Researcher: The target is the FeS cluster biogenesis domain-containing protein from Anaerobacillus: MEILFTEAAHNYINEYLKCEGALLLFYDTDGCGCAVNGVPVLFITSQKDVEMLEQIKTNGIPIYMYKKHTVFFDDQLNIDYVNGRLKLFSKNQVFVHKMAFKKLENHE

The starting minibinder is: SEEEKRKLVEEIKELLEELEELMKKNGVESDFEEIYRDLSDEVYHISGNSLKEYRDYRRIVRKLIKLIKNQ

In silico complex, binder last:
């Protein structure tokens, strides 16, 4: 699995990532109760070593996923910055046109 | 076609049985139960899915089986 950022997406994300952050691509099924209708969310995180996280091949920005979430996406994804929002897509489909991008809250 | 869809549904049911067995054998039910249940509902209990949607479910189930086997 591979995730590629366009130059526009790279520049936008780095304004928020600062010097030591990493990204988590999360497949959020909260509220709907159906795994096949999840919504991708891009989190900024400082944790890289959680046992269930996998580092995804990318063109520069460190990005992680839960292993079980990878099954819902295509093997190659693109992230672009379009119309003031991040877009997640592959050659075959658009997963989300306006992807949420926010800082991951710490555990309780 | 409806015949194509029916054959695909039966194939996915067989894969779901394999997936459930693998989850139990590998002790990973808690990690995958929600995904398994939702896929099972789409295949056993929900009608109106397109042929493309069933092909997507088959791909997801196959990826889950592979993921568990490679742990």
């Amino acid at each position: 699995m591979e995730i590629l950022f366009t130059e526009a997406a790279h520049n936008y994300i780095n304004e928020y990532l600062k010097c030591e952050g990493a990204l988590l691509l999360f497949y959020d099924t909260d509220g709907c109760g159906c795994a096949v209708n999840g919504v991708p969310v891009l989190f900024i995180t400082s944790q890289k070593d959680v046992e269930m996280l996998e580092q995804i091949k990318t063109n520069g920005i460190p990005i992680y996923m839960y292993k079980k979430h990878t099954v819902f996406f295509d093997d190659q994804l693109n992230i672009d910055y379009v119309n003031g929002r991040l877009k997640l897509f592959s050659k075959n489909q658009v997963f989300v046109h306006k992807m949420a991008f926010k800082k991951l809250e710490n555990h309780e | 076609s409806e015949e194509e869809k029916r054959k695909l549904v039966e194939e996915i049911k067989e894969l779901l049985e394999e997936l459930e067995e693998l989850m139990k054998k590998n002790g990973v039910e808690s990690d995958f139960e929600e995904i398994y249940r939702d896929l099972s509902d789409e295949v056993y209990h929900i009608s109106g899915n397109s042929l493309k949607e069933y092909r997507d479910y088959r791909r997801i189930v196959r990826k889950l089986i592979k993921l568990i086997k490679n742990q």

Modeller: All structures and outcomes here are computed predictions, and none has been confirmed by experiment.

Researcher: What do E42F and L64W do? In the binder, Glu42 grazes the target's Cys34 and Val36, while Leu64 rests on its Val71.

Modeller: The variant ranks worse than the starting design, our reference, and has no reliable pose. Either aromatic ring may be too bulky for its site.

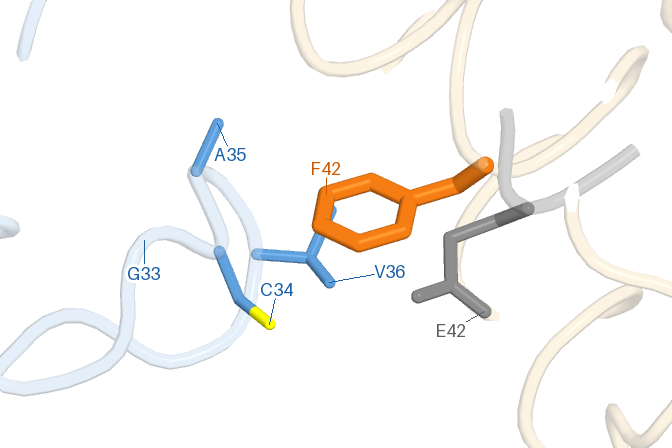
E42F beside the target's Gly33 to Val36, with the old side chain gray, the new one orange and target residues blue. Only one of the repeated predictions is pictured each time, with dashes for its possible hydrogen bonds; only those that persist from model to model count as bonds in the text.

Researcher: How about D38W with L67I? Asp38 lies against the target's Cys34 and Ala35, hydrogen-bonding to the Ala35 backbone. The binder's Leu67 meets the target's Lys67.

Modeller: That is a large predicted loss, with no dependable pose. Tryptophan may crowd the target's loop, but isoleucine, branched close to the backbone, could also fit poorly.

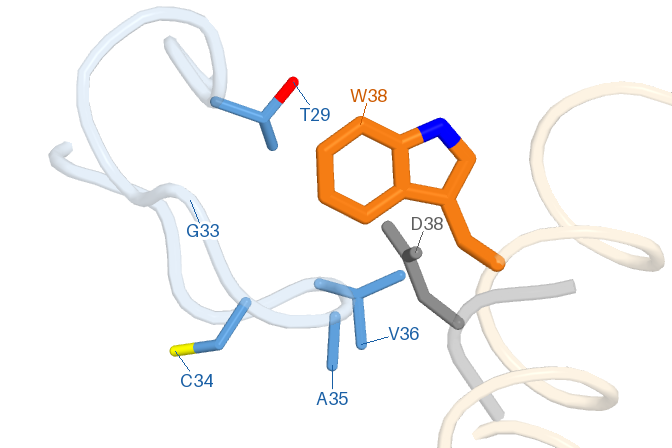
D38W with the target's Thr29 and Gly33 to Val36.

Researcher: And L39V with E42L? Leu39 sits against the target's Val36, which Glu42 brushes along with Cys34.

Modeller: The pair is predicted to be neutral, so the reference stays. Val39 hardly reaches Val36, while Leu42 settles onto Cys34 and Val36, so the changes may offset each other. New hydrogen bonds from the binder's Lys52 to Gln93 and Arg59 to the Phe72 backbone bring no net gain.

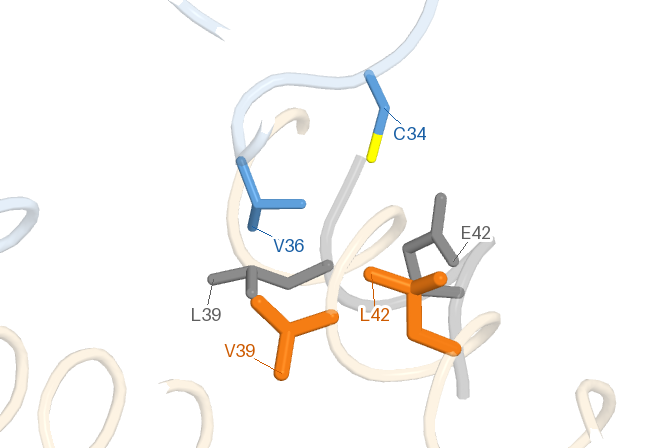
L39V and E42L beside the target's Cys34 and Val36.

Researcher: What about D38T and L67Y, where Asp38 bonds to the target's Ala35 backbone and Leu67 touches its Lys67?

Modeller: The variant comes out far behind in the prediction, and its placement is uncertain. Threonine may not reproduce the aspartate's hydrogen bond, or tyrosine may be too large.

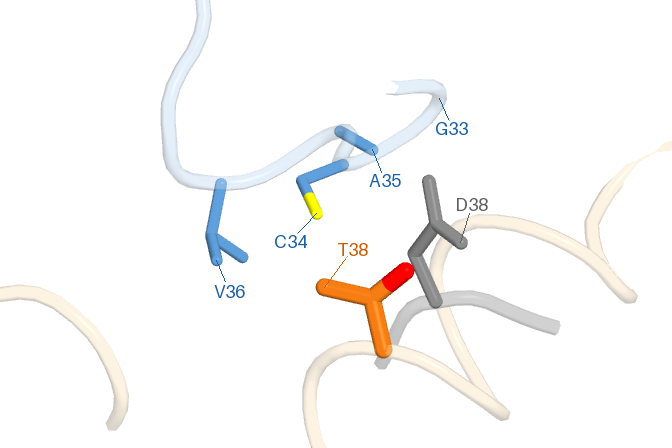
D38T near the target's Gly33 to Val36.

Researcher: Take I35A and Y57N. Ile35, on the binder's second helix, nestles against the target's Ala35, Lys68 and Phe72. Tyr57, on the third, covers the target's Val36.

Modeller: They are predicted to impair binding severely, and no convincing pose emerges. Both shrink a side chain, probably removing hydrophobic surface that seats the helices.

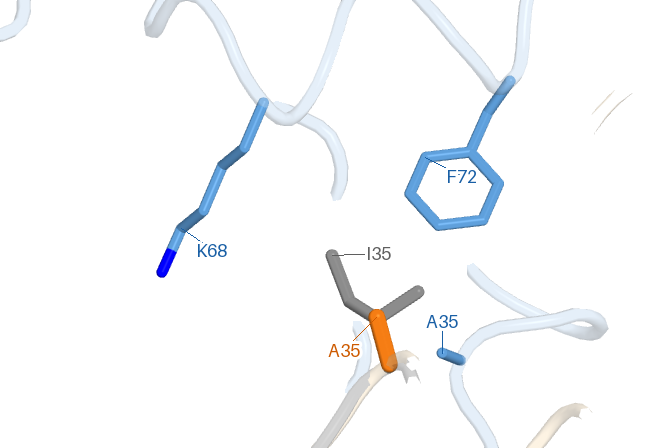
I35A laid onto the reference pose, with the target's Ala35, Lys68 and Phe72.

Researcher: What happens with Y57F and L67H, at the contacts with the target's Val36 and Lys67?

Modeller: This ranks far worse, without a trustworthy pose. Phenylalanine keeps the ring, so the polar histidine is a plausible cause, though the missing tyrosine hydroxyl could matter too.

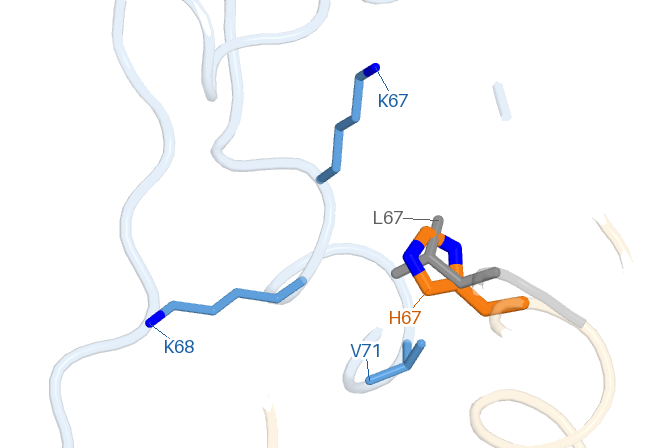
L67H with the target's Lys67, Lys68 and Val71.

Researcher: And I35M with K63P? Ile35 touches the target's Ala35, Lys68 and Phe72. Lys63, on the third helix, lies on the target's Val71, hydrogen-bonds to its Phe73 backbone and forms a salt bridge with its Asp75.

Modeller: The pair is predicted to be strongly deleterious, leaving the pose unresolved. Proline lacks lysine's charged tip and tends to break helices, which could obscure any effect of methionine.

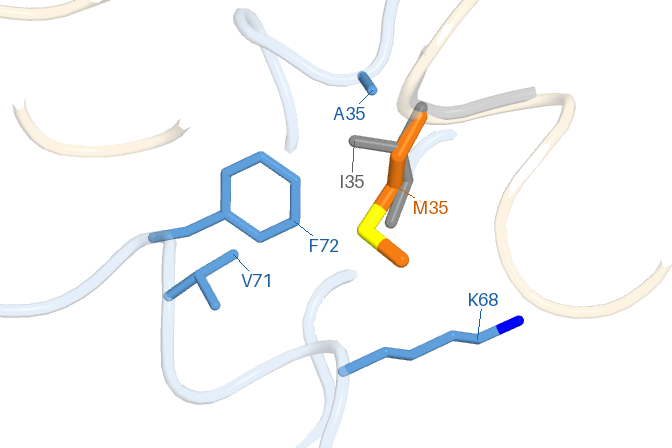
I35M laid onto the reference pose, with the target's Ala35, Lys68, Val71 and Phe72.

Researcher: How do Y57E and K63E fare, replacing the ring on the target's Val36 and the partner of its Asp75?

Modeller: They give a large predicted loss and no firm pose. One glutamate would face a hydrophobic side chain and the other a like charge, both probably unfavorable.

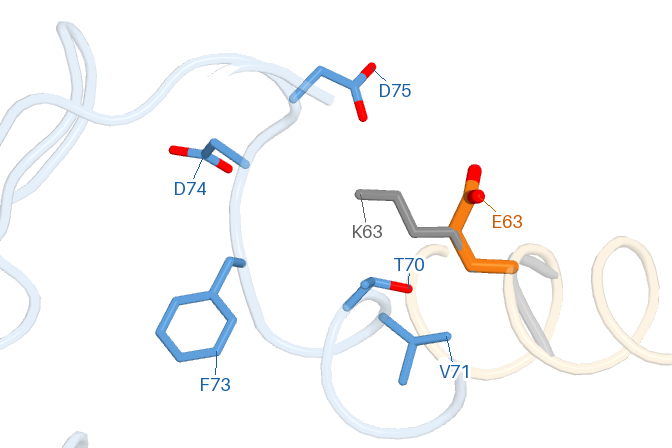
K63E laid onto the reference pose, with the target's Thr70, Val71 and Phe73 to Asp75.

Researcher: What of G27P and E42D? Gly27 is in a binder loop with no lasting target contact, and Glu42 skims the target's Cys34 and Val36.

Modeller: This variant ranks far better and becomes the reference. The pose shifts: Asp42 lies against Cys34 and hydrogen-bonds to the Ala35 backbone, taking over from Asp38. The binder's Asp31, Phe32 and Ile35 gain contacts with the target's Lys68, Lys67 and Val71, respectively. The shorter acid may suit the target's loop, while Pro27, still making no steady contact, may stiffen the binder's. Their contributions cannot be separated.

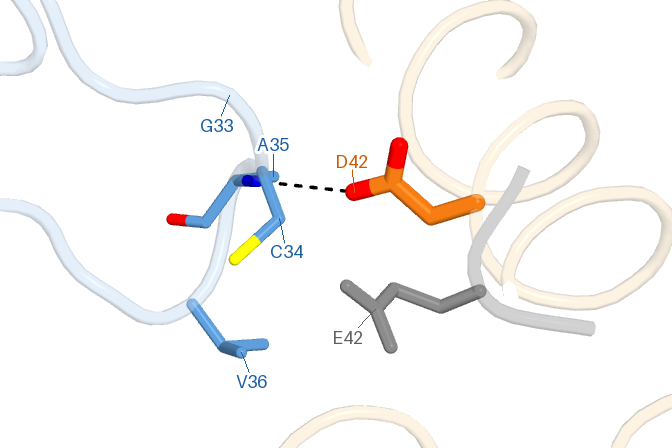
E42D beside the target's Gly33 to Val36.

Researcher: From there, what about E29W and E53A? Glu29, in a binder loop, lightly touches the target's Lys67. Glu53, on the third helix, contacts its Val36 and hydrogen-bonds to its Asn37.

Modeller: The variant falls far behind in the prediction. Neither new residue holds a target contact, and the binder loses Asp31 on Lys68, Ile35 on Val71 and Arg59's bond to the Phe72 backbone. Losing the link to Asn37 may loosen the whole interface, though tryptophan could contribute.

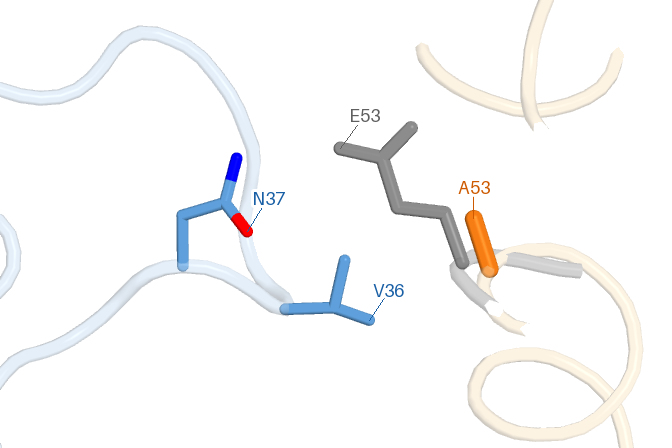
E53A with the target's Val36 and Asn37.

Researcher: And K63F with L67I? Lys63 now bonds to the target's Thr70 and Phe73 backbones, besides meeting Val71 and Asp75. Leu67 only grazes the target's Thr70 and Val71.

Modeller: They are predicted to impair binding greatly, with no credible pose. Phenylalanine can supply neither the hydrogen bonds nor the salt bridge, making it the likelier cause.

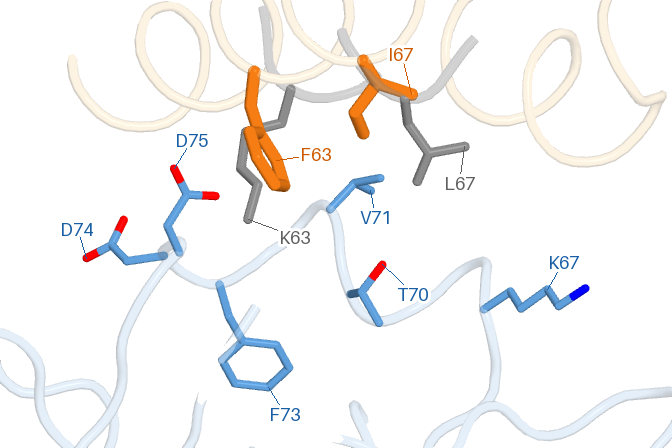
K63F and L67I with the target's Lys67, Thr70, Val71 and Phe73 to Asp75.

Researcher: What do S47K and K52Q do? Ser47 is in a binder loop with no steady target contact, and Lys52, on the third helix, just reaches the target's Gln93.

Modeller: They are predicted to be beneficial, and both carry forward. Lys47 makes no steady contact and Gln52 still only brushes Gln93, so their own contacts don't explain the gain. Elsewhere, the binder's Glu29 forms a salt bridge with Lys67, Phe32 meets Val71 and Asp56 hydrogen-bonds to Gln93.

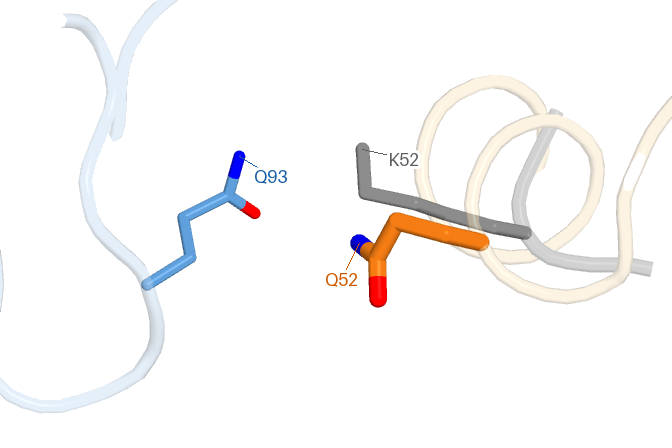
K52Q beside the target's Gln93.

Researcher: How about R59M and V61A on the third helix? Arg59 hydrogen-bonds to the target's Phe72 backbone and Gln93, and leans on its Phe95. Val61 has no regular target contact.

Modeller: That ranks far worse. Met59 lies against the target's Phe72, Phe73 and Asp74 but cannot replace arginine's hydrogen bonds. Other contacts rearrange, with the binder's Asp31 gaining a salt bridge as Glu29 loses one. The lost hydrogen bonds may be responsible, or Ala61 may weaken the binder's own packing.

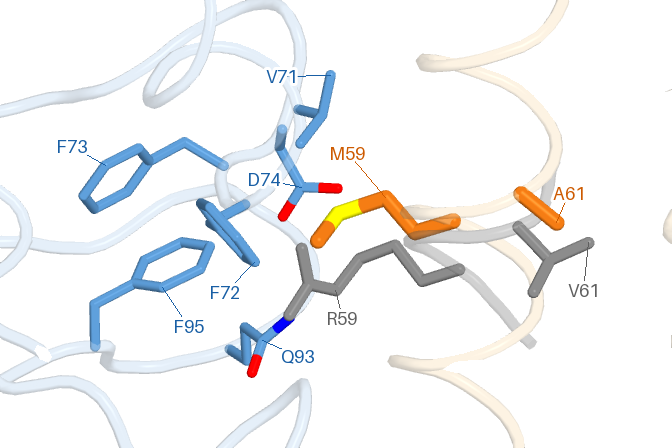
R59M and V61A with the target's Val71 to Asp74, Gln93 and Phe95.

Researcher: And N26Q with D56N? Asn26 is a binder loop residue without steady target contact. Asp56 touches the target's Val36 and hydrogen-bonds to its Gln93.

Modeller: The variant comes out level in the prediction and is not kept. Gln26 remains out of contact, and Asn56 keeps Val36 but drops the hydrogen bond, suggesting that bond is dispensable.

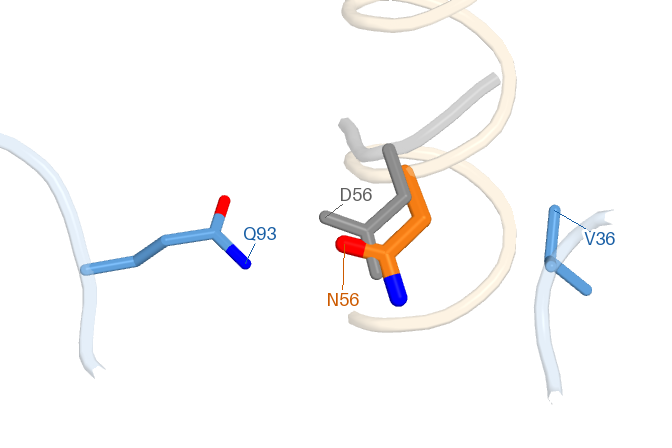
D56N with the target's Val36 and Gln93.

Researcher: What about R59Y and K63Q? Arg59 engages the target's Phe72, Gln93 and Phe95, and Lys63 its Thr70, Val71, Phe73 and Asp75.

Modeller: It is a large predicted loss, with no settled pose. Both positive charges vanish beside the target's backbone carbonyls and aspartates, which neutral polar groups probably serve less well.

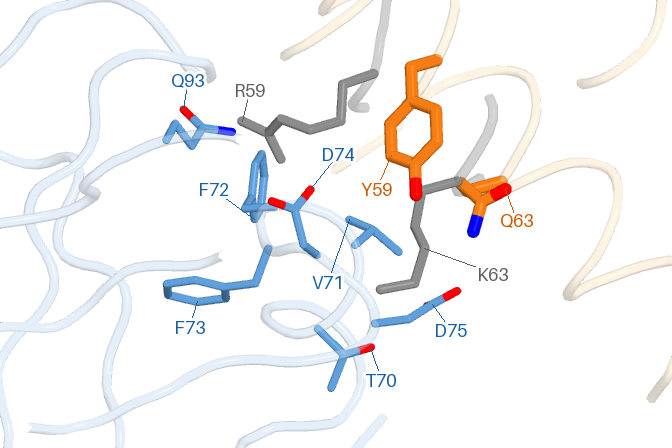
R59Y and K63Q with the target's Thr70 to Asp75 and Gln93.

Researcher: And E29D with I60A? Glu29 has its salt bridge to the target's Lys67, and Ile60, on the third helix, touches its Val36, Val71 and Phe72.

Modeller: They are predicted to improve binding, giving a new reference. Asp29 lets go of the target, while Ala60 keeps Val71 and Phe72. The binder's Asp31 and Glu34 form salt bridges with Lys68, and Gln52 rests on Gln93, though Phe32 and Ile35 leave Val71 and Glu53 leaves Val36. Alanine may let the helix settle differently, but neither mutation is isolated.

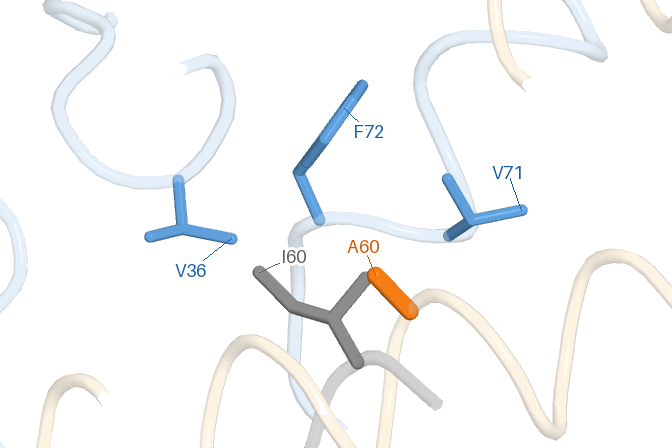
I60A with the target's Val36, Val71 and Phe72.

Researcher: Which design is best overall?

Modeller: That one, which carries G27P, E29D, E42D, S47K, K52Q and I60A. It ranks far better than the start and has a confident predicted interface.

Its sequence is: SEEEKRKLVEEIKELLEELEELMKKNPVDSDFEEIYRDLSDDVYHIKGNSLQEYRDYRRAVRKLIKLIKNQ

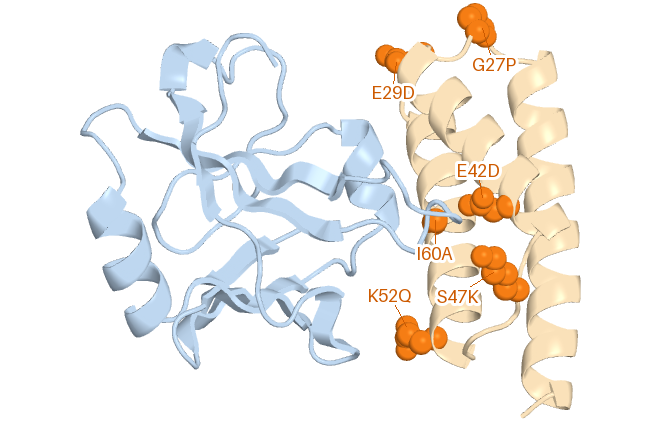
The final complex, with the target pale blue, the binder pale orange and the mutated side chains as orange spheres.

Researcher: What does this target want from a binder?

Modeller: Mutations came in pairs, so each preference is an inference. The predictions favor long, positive side chains at binder positions 59 and 63, reaching the target's Phe72 and Phe73 backbone and its Asp74 and Asp75. They favor acids at 31 and 34 facing the target's Lys68, aspartate at 42 against its Ala35 backbone, and glutamate at 53 for its Asn37.

Between these polar contacts, the binder's Phe32, Ile35, Tyr57 and Leu67 cover the target's Val36, Val71, Phe72, Lys67 and Lys68, and alanine suffices at 60. The predictions argue against removing the charge at 59 or 63, replacing Ile35, Tyr57 or Leu67, and introducing bulky rings at 38, 42 or 64.